# Mutating a nanobody against a Ralstonia MbtH family protein

The target, an MbtH family protein from Ralstonia: MNRTSTGEAPSDFCVVVNDEGQYSLWRSDLPIPGGWRETGMAGNRQACIDYVDQVWTDMRPASLRQRQ

The starting nanobody, numbered sequentially along the chain: QVQLVESGGGLVQAGDSLRLSCAASGRNFSNHARGWFRQALGKEREFVAVISASGGSTYYTDSVKGRFTISRDNAKNTVYLQMNSLKPEDTAVYYCARVLIPDNYPHVDEDYVAYWGQGTQVTVSS

The two are predicted to dock like this:
């Protein structure tokens, strides 16, 4: 059962991003892995998935896109 | 609209090979990490294999290592699971999944799955 909760725990998941502009879910109670940083988005699992769908529109690593 | 569509399942005999395909449709779906999970009758769905968005990292559950190979063709937006030396215990519905997990973290479970396909049945008779 998935629960949207703002009253029991702050967040089960957060969204992290790497230097290539790729996004992932991460458990809020774990240290962020090397090479990734928090985006500031935290919430339940579905909220984090929805955020990624909203913000990640070019799935190619940044190193493959033209730098200008 | 984003969809994952599996194909390639079927009925085979122990020792046979099958290749499953997972085509993704919808915008911006290339280069996602994709994985395979499976669910045998009466059991919980379990992780099988995952390939990173770049294709540089792959991880497998222990029971399939050496027999199954995950690969991807980003031009076709398709991920494959080559299954060799099939055993009756590999019988299950196989689900393709879009996985949102850091590519340097090997612990994959359903919590990191954003989207599921419909599943394709693989049946291995002895």
């Amino acid at each position: 059962m998935n629960r949207t909760s703002t009253g029991e725990a702050p967040s089960d998941f957060c969204v992290v991003v790497n230097d290539e502009g790729q996004y992932s879910l991460w458990r809020s109670d774990l240290p962020i892995p090397g090479g990734w940083r928090e985006t500031g988005m935290a919430g339940n699992r579905q909220a984090c998935i929805d955020y990624v769908d909203q913000v990640w529109t070019d799935m190619r690593p940044a190193s493959l896109r033209q730098r200008q | 609209q984003v969809q994952l569509v599996e194909s390639g399942g079927g009925l085979v005999q122990a020792g046979d090979s099958l290749r499953l395909s997972c085509a993704a449709s919808g915008r911006n779906f290339s280069n996602h990490a994709r994985g395979w999970f499976r669910q045998a009758l009466g059991k919980e769905r379990e992780f099988v294999a995952v390939i990173s968005a770049s294709g540089g990292s792959t991880y497998y559950t222990d029971s399939v290592k050496g027999r199954f190979t995950i690969s991807r063709d980003n031009a076709k937006n398709t991920v494959y699971l080559q299954m060799n030396s099939l055993k009756p215990e590999d019988t299950a519905v196989y689900y393709c999944a879009r996985v949102l997990i850091p590519d340097n973290y090997p612990h994959v479970d359903e919590d990191y799955v954003a989207y599921w396909g419909q599943g394709t049945q693989v049946t291995v008779s002895s």

All structures and binding outcomes here are a model's predictions, and none was measured.

## CDR1 and CDR3

Round 1 paired N31Q in CDR1 with Y112A in CDR3. Carrying both, the nanobody was impaired in predicted binding relative to the starting design, our initial baseline. Its Asn31 had rested against target Met59, and its Tyr112 against target Leu25 and Trp26. The variant could not be placed reliably on the target. Removing a whole aromatic ring seems the larger disturbance, but the two mutations were not separated.

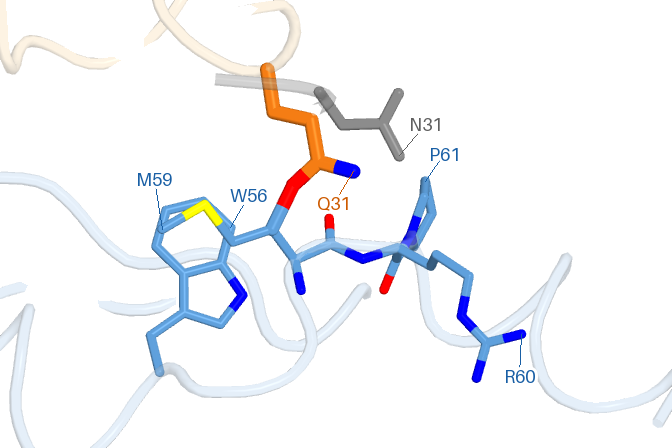
N31Q near target Trp56 and Met59, with the old side chain gray, the new one orange and target residues blue. Each close-up shows one of several predicted models, with close polar atoms joined by dashes; a bond that most other predictions lack is treated as absent in the text.

In round 2, the CDR3 variant D103Y was modelled as a weaker binder than the baseline. The nanobody's Asp103 had only grazed target Trp36. A tyrosine might in principle stack against that tryptophan, but no dependable binding geometry emerged.

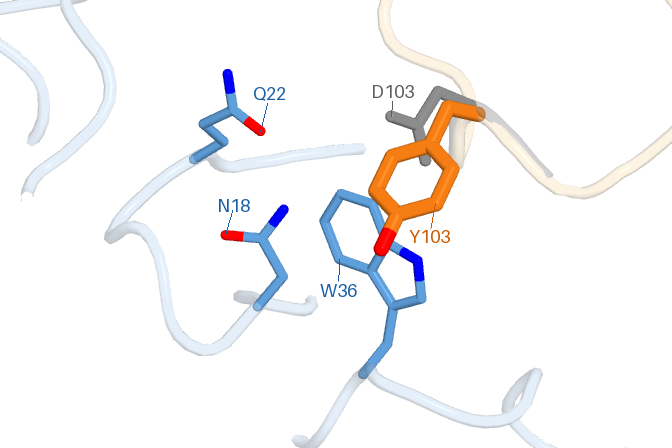
D103Y with target Asn18, Gln22 and Trp36.

Round 3 brought H32R in CDR1 and L100Y in CDR3: a better binder by prediction, and the new baseline. The nanobody's Arg32 lay against target Trp56, as the histidine had. Its Tyr100 kept the leucine's backbone hydrogen bond with target Leu25 and its packing on Leu25 and Val52, while adding contact with Ser24 and a hydrogen bond to Asp53.

Tyrosine plausibly suits this spot because its ring can cover hydrophobic surface while its hydroxyl reaches an acid on the target's helix. Still, the gain belongs to the pair.

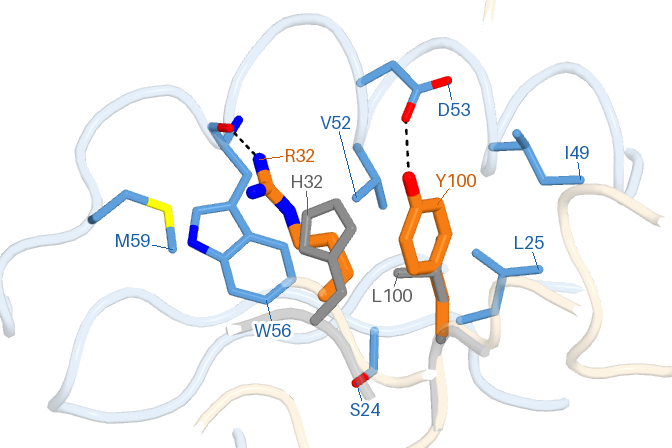
L100Y and H32R with target Ser24, Leu25, Val52, Asp53 and Trp56.

## CDR3 along the target's strands and loops

Round 4 put D103Y into this baseline, and predicted binding came out far weaker. Asp103 had been brushing target Gln22 and Trp36, and the tyrosine variant again had no trustworthy placement. Such light contacts hardly explain the loss. The aspartate may instead help shape its own loop.

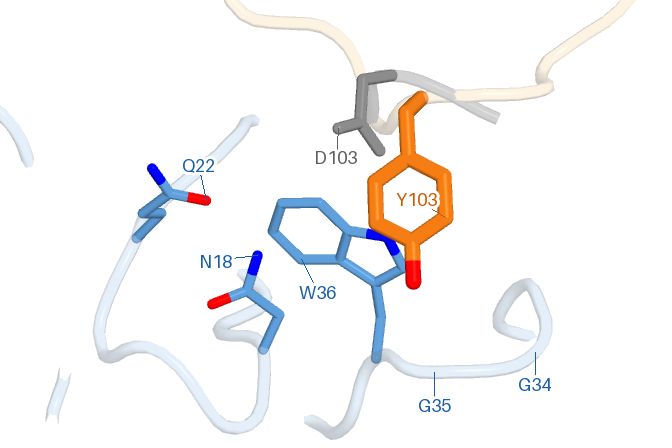
D103Y beside target Gln22, Gly34 and Trp36.

Carrying Y100F in round 5, the nanobody was severely impaired in modelled binding against the baseline, and its position on the target became uncertain. Phenylalanine is tyrosine without the hydroxyl, so it cannot make the side-chain hydrogen bond to target Asp53. The original leucine had managed without that bond, which suggests that a ring here pays off only if its tip can pair with the acid.

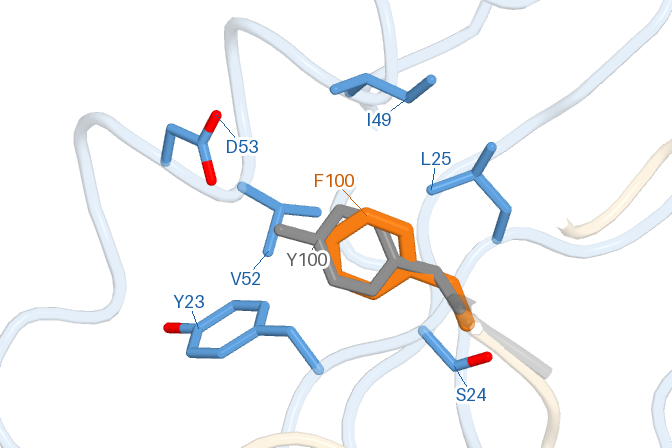
Y100F with target Leu25, Val52 and Asp53.

Round 6's variant, N104F with Y105W in CDR3, was predicted to be a much weaker binder than the baseline. The nanobody's Asn104 had hydrogen-bonded to target Trp36 and the backbone of Gly34, while its Tyr105 leaned on target Trp26. No convincing complex formed in the model. Phenylalanine cannot replace the amide's bonds and tryptophan needs more room, so either could have contributed.

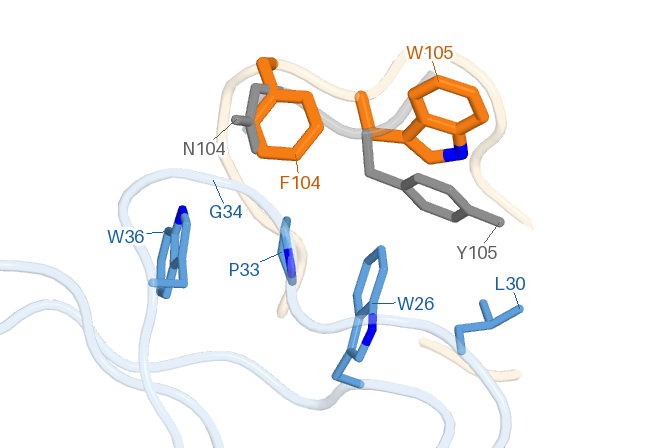
N104F and Y105W with target Trp26, Pro33, Gly34 and Trp36.

## CDR1 beside target Trp56

Round 7 tried R32Y: a worse binder than the baseline, as computed. The nanobody's Tyr32 kept the arginine's packing on target Trp56 and added a hydrogen bond to Asp53. Binder Asn31 also gained contact with Trp56, and binder Tyr100 packed against Asp53.

The extra contacts therefore did not account for the outcome. One possibility is that a positive charge suits a position between an acid and a tryptophan ring better than a neutral hydroxyl does.

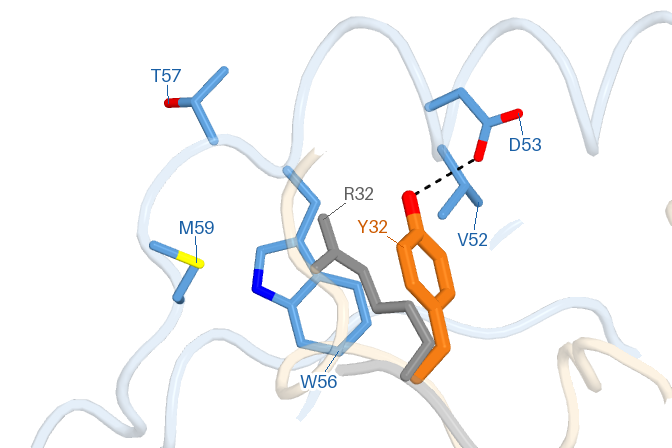
R32Y with target Asp53, Trp56 and Met59.

## The CDR3 flanks, around target Leu25

With D111P and Y112D in round 8, predicted binding fell far below the baseline, and the model found no reliable arrangement of the two proteins. The nanobody's Asp111 had packed on target Phe13 and formed a salt bridge with Arg27, while its Tyr112 covered target Leu25 and Trp26. Proline removes the charge and constrains the backbone, and aspartate puts a charge against a hydrophobic patch. Both are plausible costs.

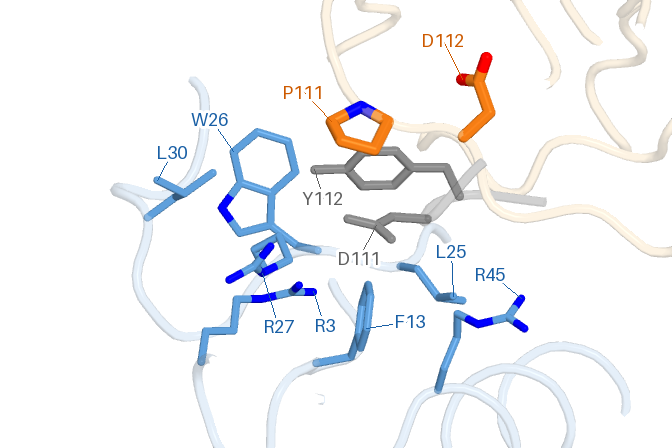
Y112D and D111P, laid onto the earlier design's pose, with target Phe13, Leu25, Trp26 and Arg27.

Carrying D103Y, N104S and Y112L in round 9, the nanobody was heavily impaired in predicted binding relative to the baseline, with no credible placement. Serine may be too short to reach target Gly34 and Trp36 as asparagine did, and leucine offers no flat ring to target Leu25 and Trp26. But D103Y had already done badly alone, so this said little about the other two.

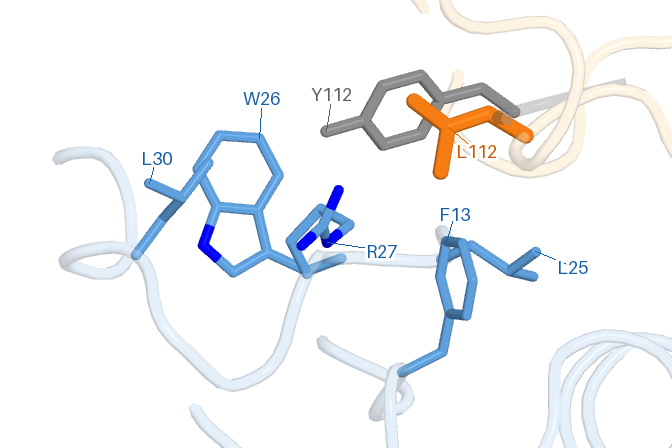
Y112L, laid onto the earlier design's pose, near target Leu25, Trp26 and Leu30.

In round 10, Y100W was computed to bind much more weakly than the baseline. Tyr100 had fitted against target Ser24, Leu25 and Val52, and the tryptophan variant never settled convincingly. An indole can donate a hydrogen bond, but it is broader and holds its donor in a different place, perhaps poorly aimed at target Asp53.

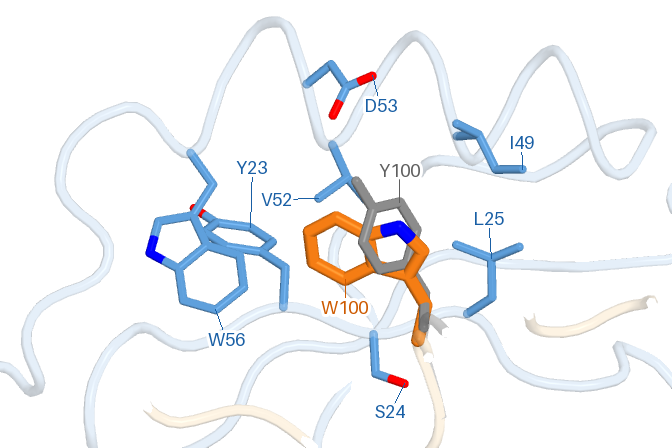
Y100W with target Ser24, Leu25, Val52 and Asp53.

Round 11 tested Y100P: a far worse predicted binder than the baseline, again without a dependable complex. Both leucine and tyrosine at this position had paired their backbone with that of target Leu25. Proline has no amide hydrogen and resists the extended shape of a strand, so it probably disrupted that pairing as well as giving up the reach to target Asp53.

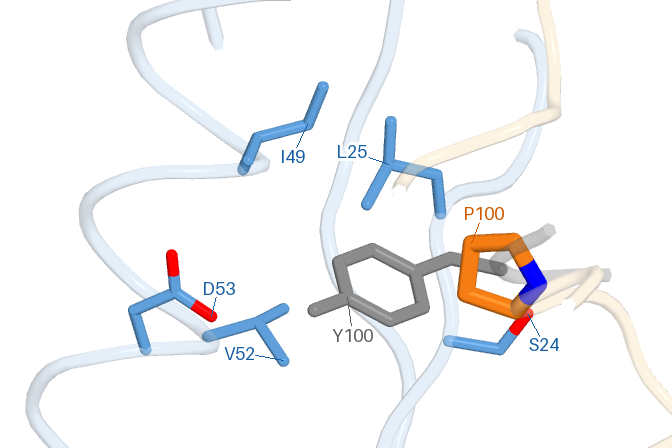
Y100P with target Leu25, Ile49, Val52 and Asp53.

With Y112Q in round 12, modelled binding came out far weaker than the baseline's. This mutation came alone, so the uncertain placement that followed could be traced to position 112. A flexible, polar amide is likely a poor substitute for a ring lying on target Leu25 and Trp26.

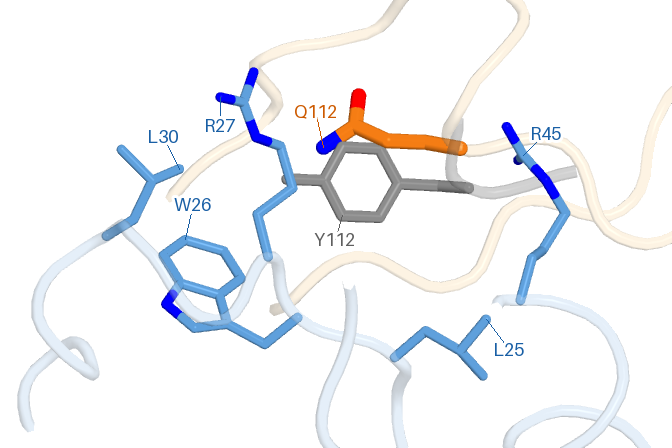
Y112Q beside target Leu25, Trp26 and Arg27.

Carrying Y112F in round 13, the nanobody was improved in predicted binding and became the baseline. Phe112 packed on target Leu25 and Trp26 just as tyrosine had. The tyrosine had made no hydrogen bond to the target, so the ring was probably the useful part, and dropping the hydroxyl may have spared the cost of burying it. The same swap had fared very differently at position 100, where the hydroxyl had a partner.

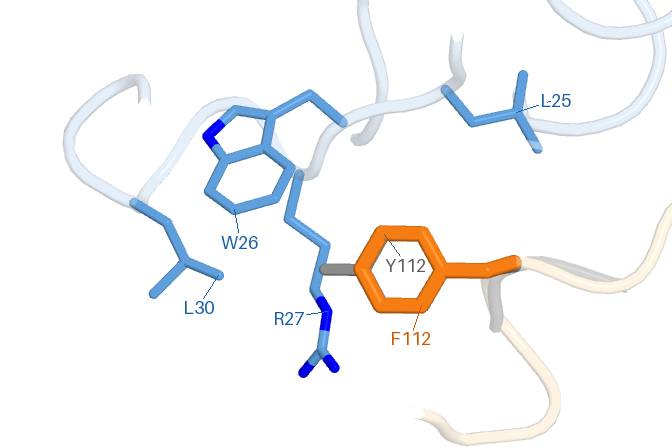
Y112F with target Leu25, Trp26 and Leu30.

## The middle of CDR3 and the interface edges

Round 14's CDR3 variant, H107Y, was a much weaker binder than the baseline in the model. Neither histidine nor tyrosine touched the target consistently, and binder Tyr100 even gained a backbone hydrogen bond to target Ser24. The contacts left the loss unexplained, though His107 may help support the fold of this long loop.

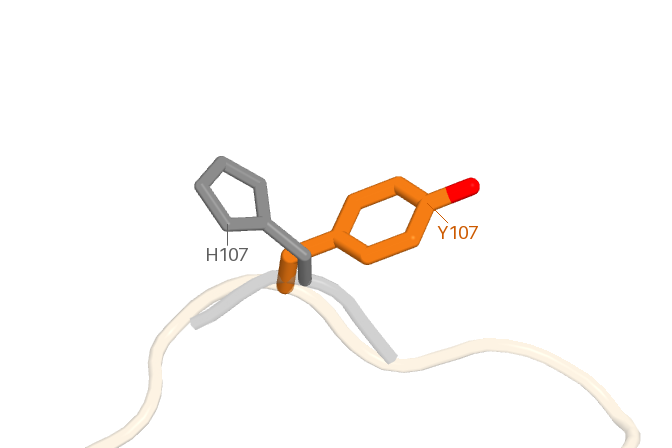
H107Y, with no target residue close enough to be drawn.

Round 15 combined R32L and D111Y: a far worse binder than the baseline by prediction, with no well-defined position on the target. The nanobody's Arg32 had lain on target Trp56. Its Asp111 had packed on target Phe13, made a salt bridge with Arg27 and formed a backbone hydrogen bond to Arg45. Each mutation removed a charge near an oppositely charged target residue, and their shares of the loss could not be told apart.

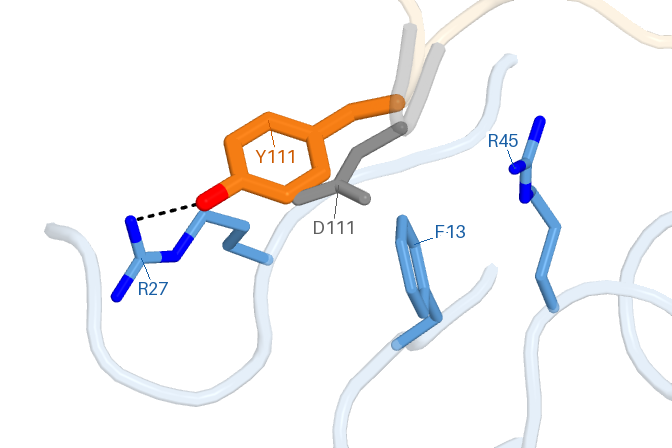
D111Y with target Phe13, Arg27 and Arg45.

With D103Y in round 16, now alongside Phe112, predicted binding came out far weaker than the baseline's. This time the complex could be read. Tyr103 packed on target Trp36, where aspartate had only skimmed that residue and Gln22. Elsewhere, binder Tyr100 gained a backbone hydrogen bond to target Ser24, and binder Tyr115 lost its packing on Asp53. The ring had found a partner, yet that apparently did not make up for losing the aspartate.

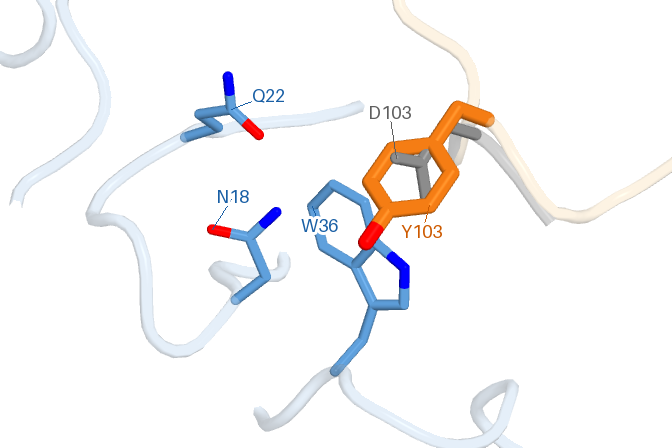
D103Y next to target Asn18, Gln22 and Trp36.

## CDR2 and neighboring positions

Carrying A53H and S57I in CDR2 plus I101V in CDR3, the round 17 nanobody was improved in modelled binding, and all three mutations joined the baseline. Binder Ala53 had made no lasting target contact, whereas His53 packed against target Gln22 and hydrogen-bonded to it. Binder position 57 stayed clear of the target before and after. Val101 kept the isoleucine's backbone hydrogen bond to target Ser24, and Tyr100 gained one too.

Histidine is long and polar enough to engage a glutamine that alanine could not reach. That made A53H the most visible explanation, although it was never tested alone.

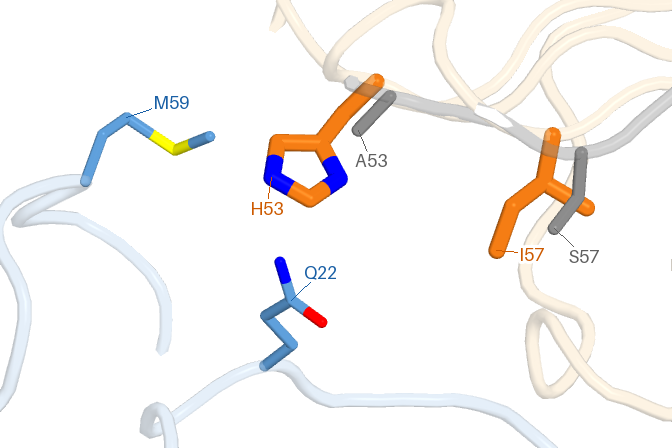
A53H and S57I with target Gln22 and Met59.

In round 18, the CDR3 variant N104L was predicted to be a far weaker binder than the baseline. The asparagine's hydrogen bonds to target Gly34 and Trp36 disappeared, and leucine made no steady contact in their place. The two side chains are similar in size, so the amide itself appears to matter. That also fits the poor showing of the variants containing N104F and N104S.

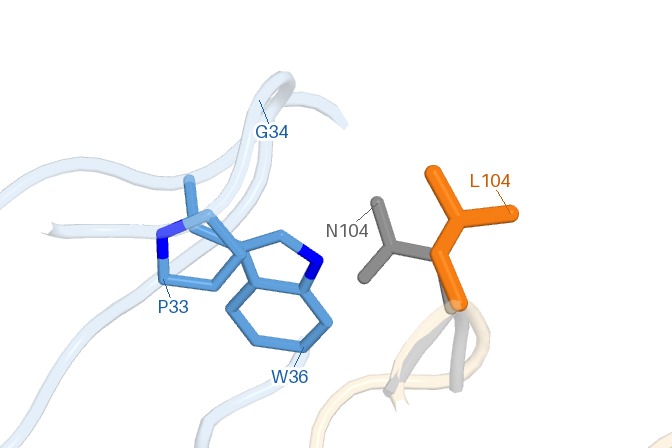
N104L with target Pro33, Gly34 and Trp36.

Round 19 made R34Q in CDR1: a better predicted binder, which became the baseline. Neither side chain had a stable contact with the target, but the interface shifted around it. Binder Asn31 gained packing on target Trp56, and binder Tyr100 traded packing on target Ser24 for packing on Asp53. Binder Tyr115 lost its packing on Asp53 while keeping the hydrogen bond. The benefit was presumably indirect, perhaps through how the loops sat, and the contacts do not settle it.

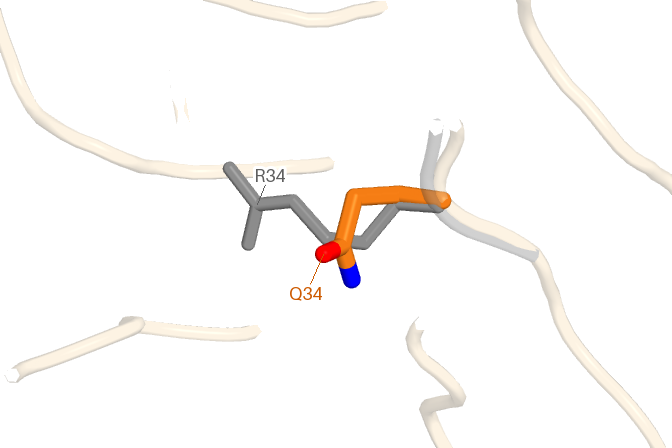
R34Q, with no target residue near enough to be drawn.

## The whole interface

The best design came from round 19 and carried H32R, R34Q, A53H, S57I, L100Y, I101V and Y112F. It was predicted to bind far better than the starting nanobody, with a confidently modelled interface.

Its sequence: QVQLVESGGGLVQAGDSLRLSCAASGRNFSNRAQGWFRQALGKEREFVAVISHSGGITYYTDSVKGRFTISRDNAKNTVYLQMNSLKPEDTAVYYCARVYVPDNYPHVDEDFVAYWGQGTQVTVSS

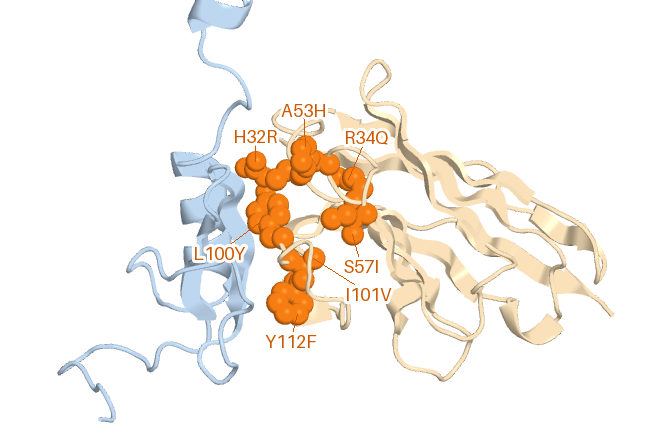
The final complex, with the target pale blue, the nanobody pale orange and side chains that differ from the start as orange spheres.

The predictions favor a CDR3 that lies along the target's strand, with binder positions 100 and 101 making backbone hydrogen bonds to target Ser24 and Leu25. Position 100 did best as tyrosine, covering target Leu25, Ile49 and Val52 and reaching Asp53 with its hydroxyl. Position 112 did best as phenylalanine, a plain ring against target Leu25 and Trp26. Binder Pro102 and Tyr105 also packed on Trp26, and Ala114 on Ile49, though none of these was varied alone.

Around that core, the modelled interface favors matched polar partners. The amide of binder Asn104 served target Gly34 and Trp36, binder Asp111 paired with Arg27, and binder His53 with Gln22. Target Asp53 took a hydrogen bond from binder Tyr115 and, in the best design, a salt bridge from binder Arg32, which also packed on Trp56 and bonded to its backbone.

The predictions argue against phenylalanine, tryptophan or proline at binder position 100, giving up the ring at 112, and making 104 hydrophobic. They also disfavor tyrosine at 32, 103 and 107, even where it added contacts. Against this target, a side chain that matched its neighbors' chemistry was a better bet than one that simply offered more surface.